An arginine projects from one helix of the target, a bacterial four helix bundle protein, beside a hydrophobic patch of phenylalanine and isoleucine side chains edged with lysines and glutamates. The starting nanobody covered this site with its CDR loops and part of its framework. All complexes described here were modelled, and every outcome was predicted from them rather than measured.

Target sequence: MSENEKLDNKEFAKILEKRTRTFAVSIIKLSGKLPNTTEGKVIKNQLTKSGTSIGANYREANRARSKADFRSKIKISESEASESQYWLEIILEMKWIKLEEMKIEIEEAGELLAIFTSIGKNLN

Starting nanobody: EVQLVESGGGLVQAGGSLRLFCAASGFTVSGKEMAWLRQAPGKRREWVALITRSDRLWYADSVKDRFTISRDNAKNTVSLQMNSLKPEDTAIYFCARVMLNGRMLWGQGTQVTVSS

Modelled complex:
Amino acid sequence: MSENEKLDNKEFAKILEKRTRTFAVSIIKLSGKLPNTTEGKVIKNQLTKSGTSIGANYREANRARSKADFRSKIKISESEASESQYWLEIILEMKWIKLEEMKIEIEEAGELLAIFTSIGKNLN
Amino acid sequence: EVQLVESGGGLVQAGGSLRLFCAASGFTVSGKEMAWLRQAPGKRREWVALITRSDRLWYADSVKDRFTISRDNAKNTVSLQMNSLKPEDTAIYFCARVMLNGRMLWGQGTQVTVSS
């Protein structure tokens, strides 16, 4: 394992852990804007869970003891990013939050999904 | 052939400003994740700033509010504006293209020296 590859992976992990943590906080704040109706509370719970789980699972992936364990955690982060996209789409369709107020979260969810999909493909 | 060439480094007094440039060839910077990293003498290379595919910006805590990353799609360049420079900012600064899987393509680097 080359020195450069270790350094690059460590810095990449630092950036992505910070990025997923910032996303989790952003999702929590966004979820607070949802209506206090029964259906709003369900979506709030689901989005908060999926949005915060992306980074939680990535953090676990970076502490995996095998390639198989790492791949498993990466696929979970990928799935949670995809699920977060779905809830954000629902919120937009319901017009509970205006697009301009959630554009950042929508874009970042898509970028995180692409990143974790790519990491997973490199693992076979 | 894909290459990144950094420029704009030099000697500057503490409190001063400097602007670094990164010229890309063989690919377009538009829609790419690009970063600046630095390596001080005897230290590991550390990230400094990142611009995402959708132009969102991330900074290391040590440079936040002093440094600004930007891209110029027309010139196919990425820039790092460095203000309020400190001696601890002395380093070789590298431009990098960050692949989705975390692999990086590096430039050769440009030296920044901040004197007290």

Residues are numbered sequentially along each chain, not by an antibody scheme. Each step mutated the parent, meaning the best nanobody so far.

The first step was Arg56Gln in CDR2. The arginine lay against target Ile104 and Glu108 and formed a salt bridge with the latter. Predicted affinity decreased, and the parent was kept. The variant could not be placed reliably on the target, but a shorter, neutral side chain would plausibly lose both the reach and the attraction to this acidic edge.

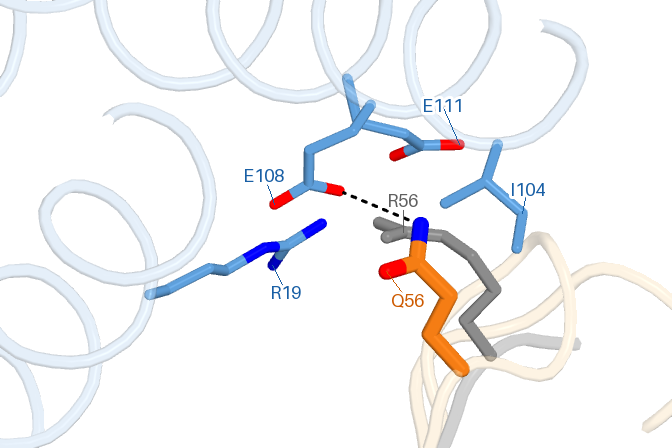
Arg56Gln is shown near target Arg19, Ile104, Glu108 and Glu111, with the old side chain gray, the new one orange and target residues blue. In every panel, a dashed line is a polar contact in that particular model; the description keeps to bonds found in a majority of the models.

Step two, Arg56Ala + Gly102Ser, changed the same arginine along with a CDR3 glycine that only grazed target Phe12. This variant ranked far lower and gave no dependable binding geometry. Alanine lacks the arginine's long stem and charge, a likely cost, although the serine may have contributed too.

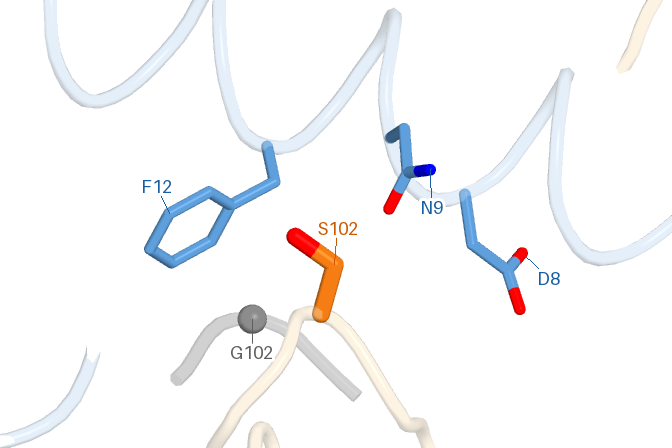
Gly102Ser is shown near target Asp8, Asn9 and Phe12, with the variant overlaid on the parent's pose.

Step three was Tyr59Thr + Gly102Arg. Tyr59 in CDR2 made a backbone hydrogen bond with target Lys18, while the glycine sat at the edge of target Phe12. Predicted affinity was much lower, and the model settled on no clear arrangement. A bulky arginine may not have fitted the loop, or position 59 may have needed its ring; the pair could not distinguish these explanations.

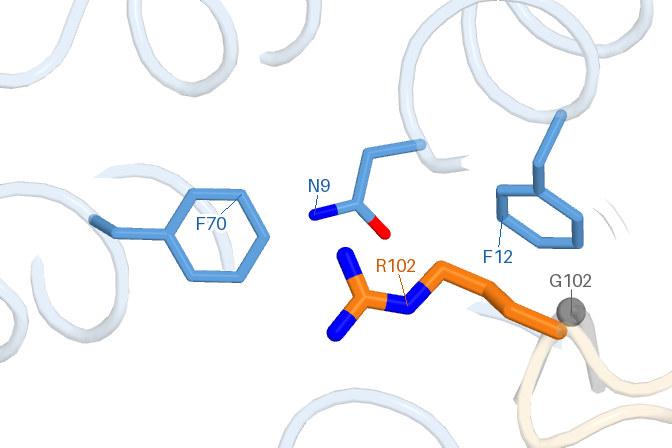
Gly102Arg is shown with target Asn9, Phe12 and Phe70.

In step four, Glu33Met replaced a CDR1 glutamate that formed a salt bridge with Arg19, the target's projecting arginine. Predicted affinity increased, and the variant became the parent. Met33 rested against target Ile115; elsewhere, binder Arg56 gained a salt bridge with target Glu107, and binder Met104 met target Asp8. A flexible nonpolar side chain probably suited the hydrophobic patch better than a carboxylate, whose salt bridge may not have repaid the cost of shedding water.

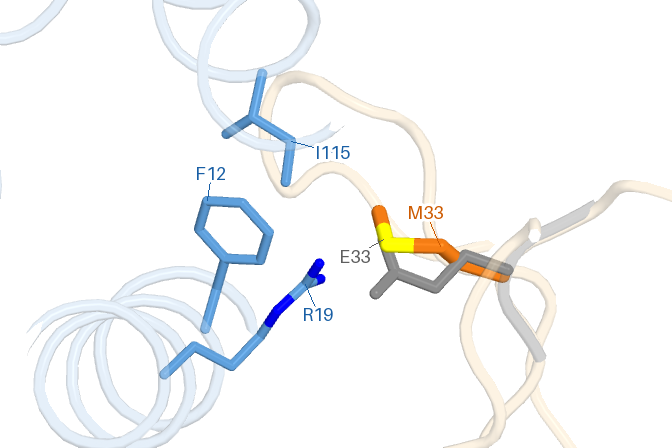
Glu33Met is shown among target Phe12, Arg19 and Ile115.

Step five combined Tyr59Phe + Asn101Asp. The tyrosine had its backbone bond to target Lys18, and Asn101 in CDR3 lay against target Ser118 and Asn122, with a backbone hydrogen bond to the serine. The variant was expected to be a stronger binder, and both mutations were carried forward. Those contacts persisted, and Asp101 added a hydrogen bond to target Asn122. In CDR2, Arg53 gained packing and a salt bridge with target Glu111 as binder Ser54 lost its hydrogen bonds there. The new polar contacts may have helped, but neither mutation could be credited alone.

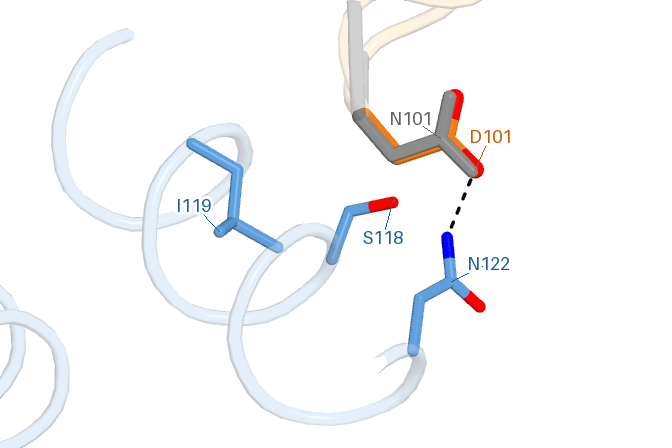
Asn101Asp is shown beside target Ser118, Ile119 and Asn122.

Step six, Arg56Lys, exchanged one basic residue for another where the parent touched target Ile104. Predicted affinity decreased sharply, and no trustworthy complex emerged. Positive charge alone was apparently insufficient. Together with the glutamine and alanine variants, this suggested a need for arginine's length or its flat guanidinium group.

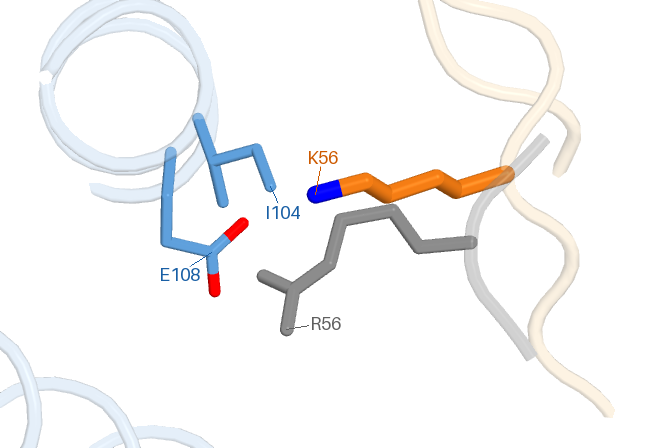
Arg56Lys is shown with target Ile104 and Glu108.

Step seven was Arg53Asn, at the CDR2 arginine that leaned on target Glu111 and paired with its charge. The variant ranked lower. Asn53 scarcely reached the glutamate, and binder Met104 lost its packing with target Asp8. Binder Ser54 regained a hydrogen bond to target Glu111, which seemingly did not make up for these losses.

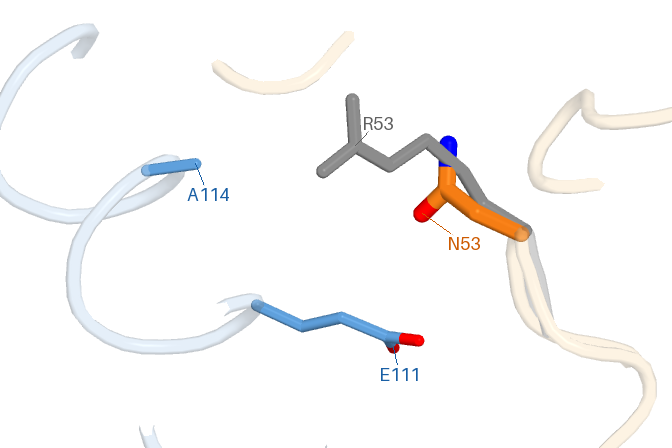
Arg53Asn is shown next to target Glu111 and Ala114.

In step eight, Phe59Tyr + Leu100Tyr restored the tyrosine at the backbone contact with target Lys18 and replaced a CDR3 leucine seated on target Ile115. Predicted affinity was far lower. Tyr59 kept the backbone bond, and Tyr100 covered target Ala114 and Ile115. Although CDR2 gained contacts, binder Asp101 lost its backbone bond to target Ser118, and binder Met104 its packing with target Asp8. The larger ring at 100 may have displaced CDR3, though the reversion at 59 could also have mattered.

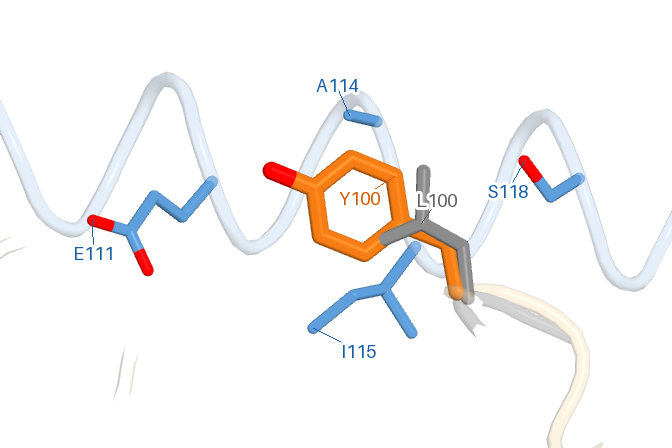
Leu100Tyr is shown with target Glu111, Ala114, Ile115 and Ser118.

Step nine, Met99Asp + Asp101Leu, altered a CDR3 methionine that brushed target Phe12 and the aspartate bonded to target Ser118 and Asn122. The result was expected to be a much weaker binder. Asp99 found no stable partner, while Leu101 touched target Ser118, Ile119 and Asn122 without hydrogen bonding. Binder Arg53 also lost its salt bridge. Either the missing polar bonds or a new charge near the hydrophobic patch could explain the decline.

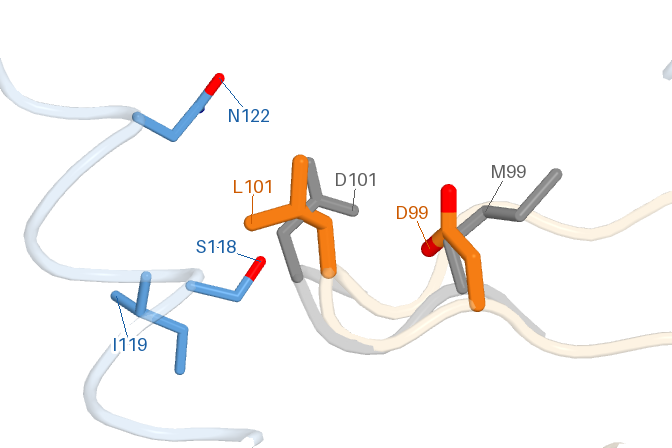
Met99Asp + Asp101Leu is shown with target Ser118, Ile119 and Asn122.

Step ten was Asp101Asn + Met104Ile, involving the same hydrogen-bonding aspartate and a CDR3 methionine that lay across target Asp8 and Phe12. It ranked far below the parent. Asn101 preserved the aspartate's contacts, but Ile104 only skimmed target Asn4, Glu5 and Asp8, and binder Trp58 lost its packing with target Lys18. The shorter, branched isoleucine probably could not reach as methionine did, although it was not tested alone.

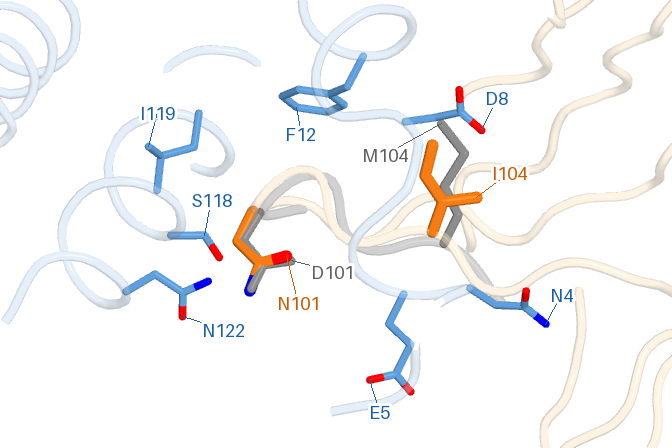
Asp101Asn + Met104Ile is shown with target Asn4, Glu5, Asp8, Phe12, Ser118, Ile119 and Asn122.

Step eleven, Leu50Tyr + Arg53His, fell within CDR2. The leucine lightly touched target Ile15 and Arg19, and the arginine paired with target Glu111. Predicted affinity decreased greatly. Tyr50 pressed against target Ile15, and both His53 and binder Ser54 hydrogen-bonded to the glutamate, but the salt bridge was gone. So were the backbone bonds to target Lys18 and Ser118, on opposite sides of the site, suggesting that the nanobody had shifted in its seat.

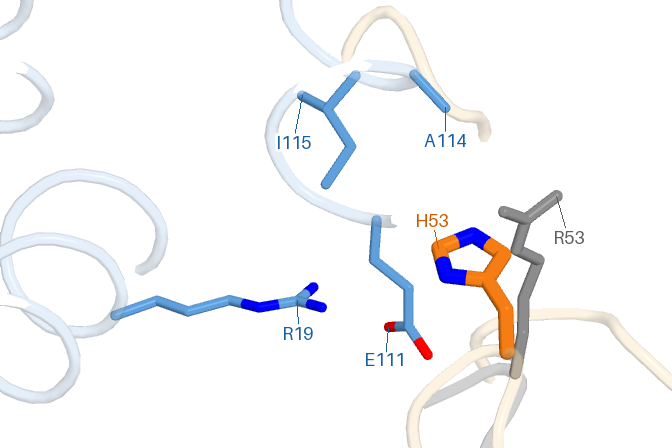
Arg53His is shown near target Arg19, Glu111, Ala114 and Ile115.

In step twelve, Trp58Phe changed a CDR2 ring that spanned target Lys18, Arg19 and Thr22. Predicted affinity was higher, and this variant became the parent. Phe58 retained the contacts with target Arg19 and Thr22, while binder Leu50 closed onto target Ile15 and binder Thr52 onto target Arg19. The smaller ring may have let its neighbours approach more closely. At target Glu111, binder Ser54 regained a backbone bond and binder Arg53 let go, so that salt bridge was evidently dispensable in this setting.

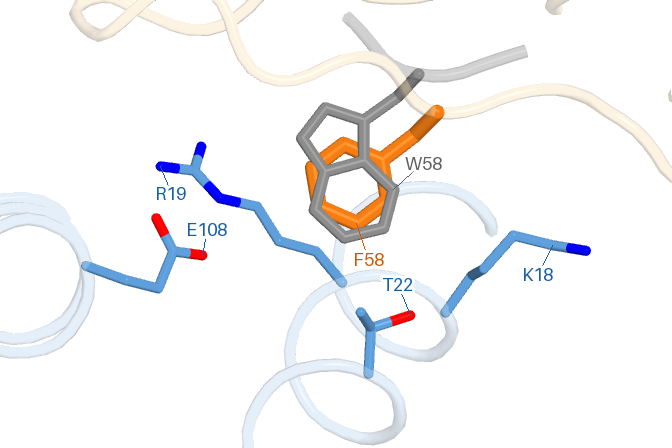
Trp58Phe is shown against target Lys18, Arg19, Thr22 and Glu108.

Step thirteen, Asp101Arg, replaced the aspartate hydrogen-bonded to target Ser118 and Asn122. The variant was expected to be a far weaker binder, and its position on the target was uncertain. A long cationic side chain probably could not be accommodated where a compact polar one had met the end of the helix.

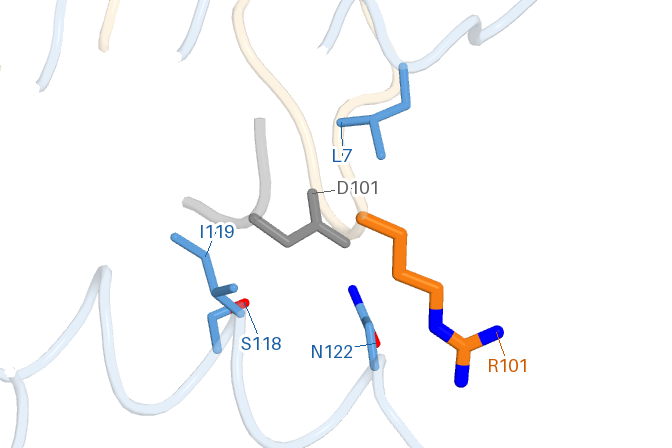
Asp101Arg is shown near target Leu7, Ser118, Ile119 and Asn122, with the variant overlaid on the parent's pose.

Step fourteen was Leu100Gly + Leu105Ile in CDR3. Leu100 rested on target Ile115, whereas Leu105 hardly met target Asn4. Predicted affinity was much lower. Ile105 gained packing with target Asn4 and Glu5, but Gly100 made only glancing contacts around target Ile115. Removing the leucine's hydrophobic surface, and perhaps loosening the loop, seemed the likelier cause, though the two mutations were not separated.

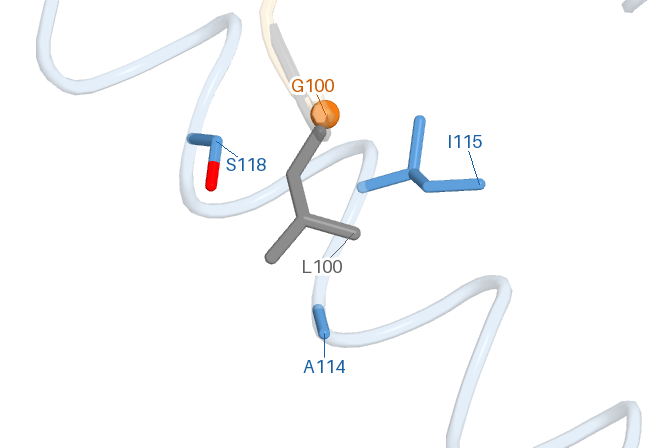
Leu100Gly is shown beside target Ala114, Ile115 and Ser118.

Step fifteen made Asp101Asn alone, again at the contact with target Ser118 and Asn122. Predicted affinity was essentially unchanged, and the parent was retained. Asparagine reproduced the packing and hydrogen bonds, implying that shape and polarity mattered more than negative charge. This pointed toward Met104Ile as the liability in step ten and Tyr59Phe as a contributor in step five, although those steps had different parents.

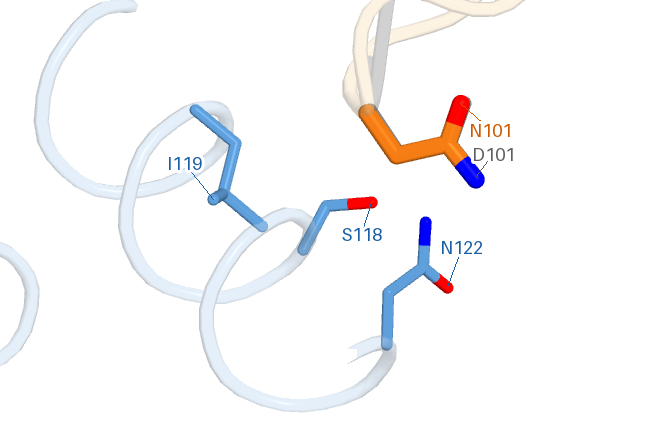
Asp101Asn is shown with target Ser118, Ile119 and Asn122.

Step sixteen was Gly102Ser alone, at a glycine in faint contact with target Leu7 and Phe12. The variant ranked lower. Ser102 lay against target Phe12 and framework Leu37 of the binder reached target Glu11, so the contacts did not explain the result. The loop may have favored a backbone conformation most accessible to glycine.

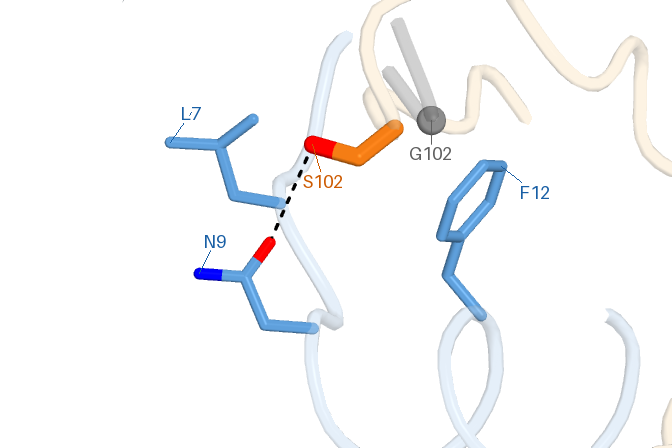
Gly102Ser is shown near target Leu7, Asn9 and Phe12.

The best design was therefore that of step twelve, carrying Glu33Met + Trp58Phe + Tyr59Phe + Asn101Asp. Its predicted affinity was far higher than that of the start, and its interface was modelled with confidence.

Final nanobody: EVQLVESGGGLVQAGGSLRLFCAASGFTVSGKMMAWLRQAPGKRREWVALITRSDRLFFADSVKDRFTISRDNAKNTVSLQMNSLKPEDTAIYFCARVMLDGRMLWGQGTQVTVSS

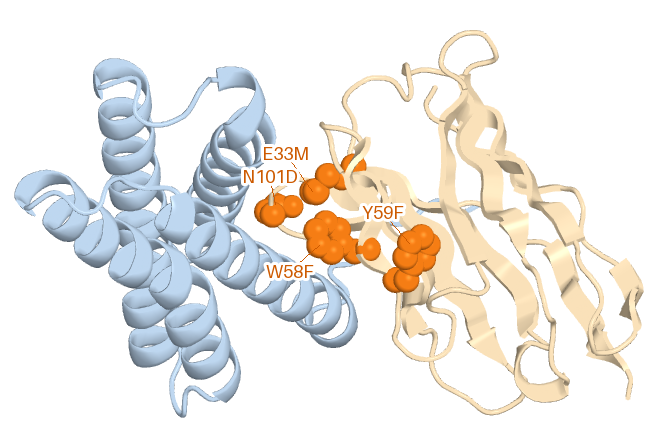
The whole final complex is shown with the target pale blue, the binder pale orange and the side chains that differ from the start as orange spheres.

For this target, the predictions favored moderately sized nonpolar side chains over the hydrophobic patch: binder Met33 and Leu100 on target Ile115, binder Val98 on target Phe12, and binder Leu50 on target Ile15. Target Arg19 needed no acidic partner at 33 and was instead covered by binder Phe58 and Thr52. The binder's framework supplied Trp47, against target Lys14, Ile15 and Lys18, and Asp61, paired with target Lys18; neither was varied.

Around that centre, the predictions favored a binder with arginine at 56 against target Ile104, arginine at 53, phenylalanine at 59 with its backbone bond to target Lys18, and aspartate or asparagine at 101 to hydrogen-bond with target Ser118 and Asn122. They argued against replacing Arg56, even with lysine, placing arginine at 101, or giving Gly102 a side chain. Less certainly, because the evidence came from paired mutations, they also disfavored tyrosine at 50, aspartate at 99, tyrosine or glycine at 100, leucine at 101 and isoleucine at 104.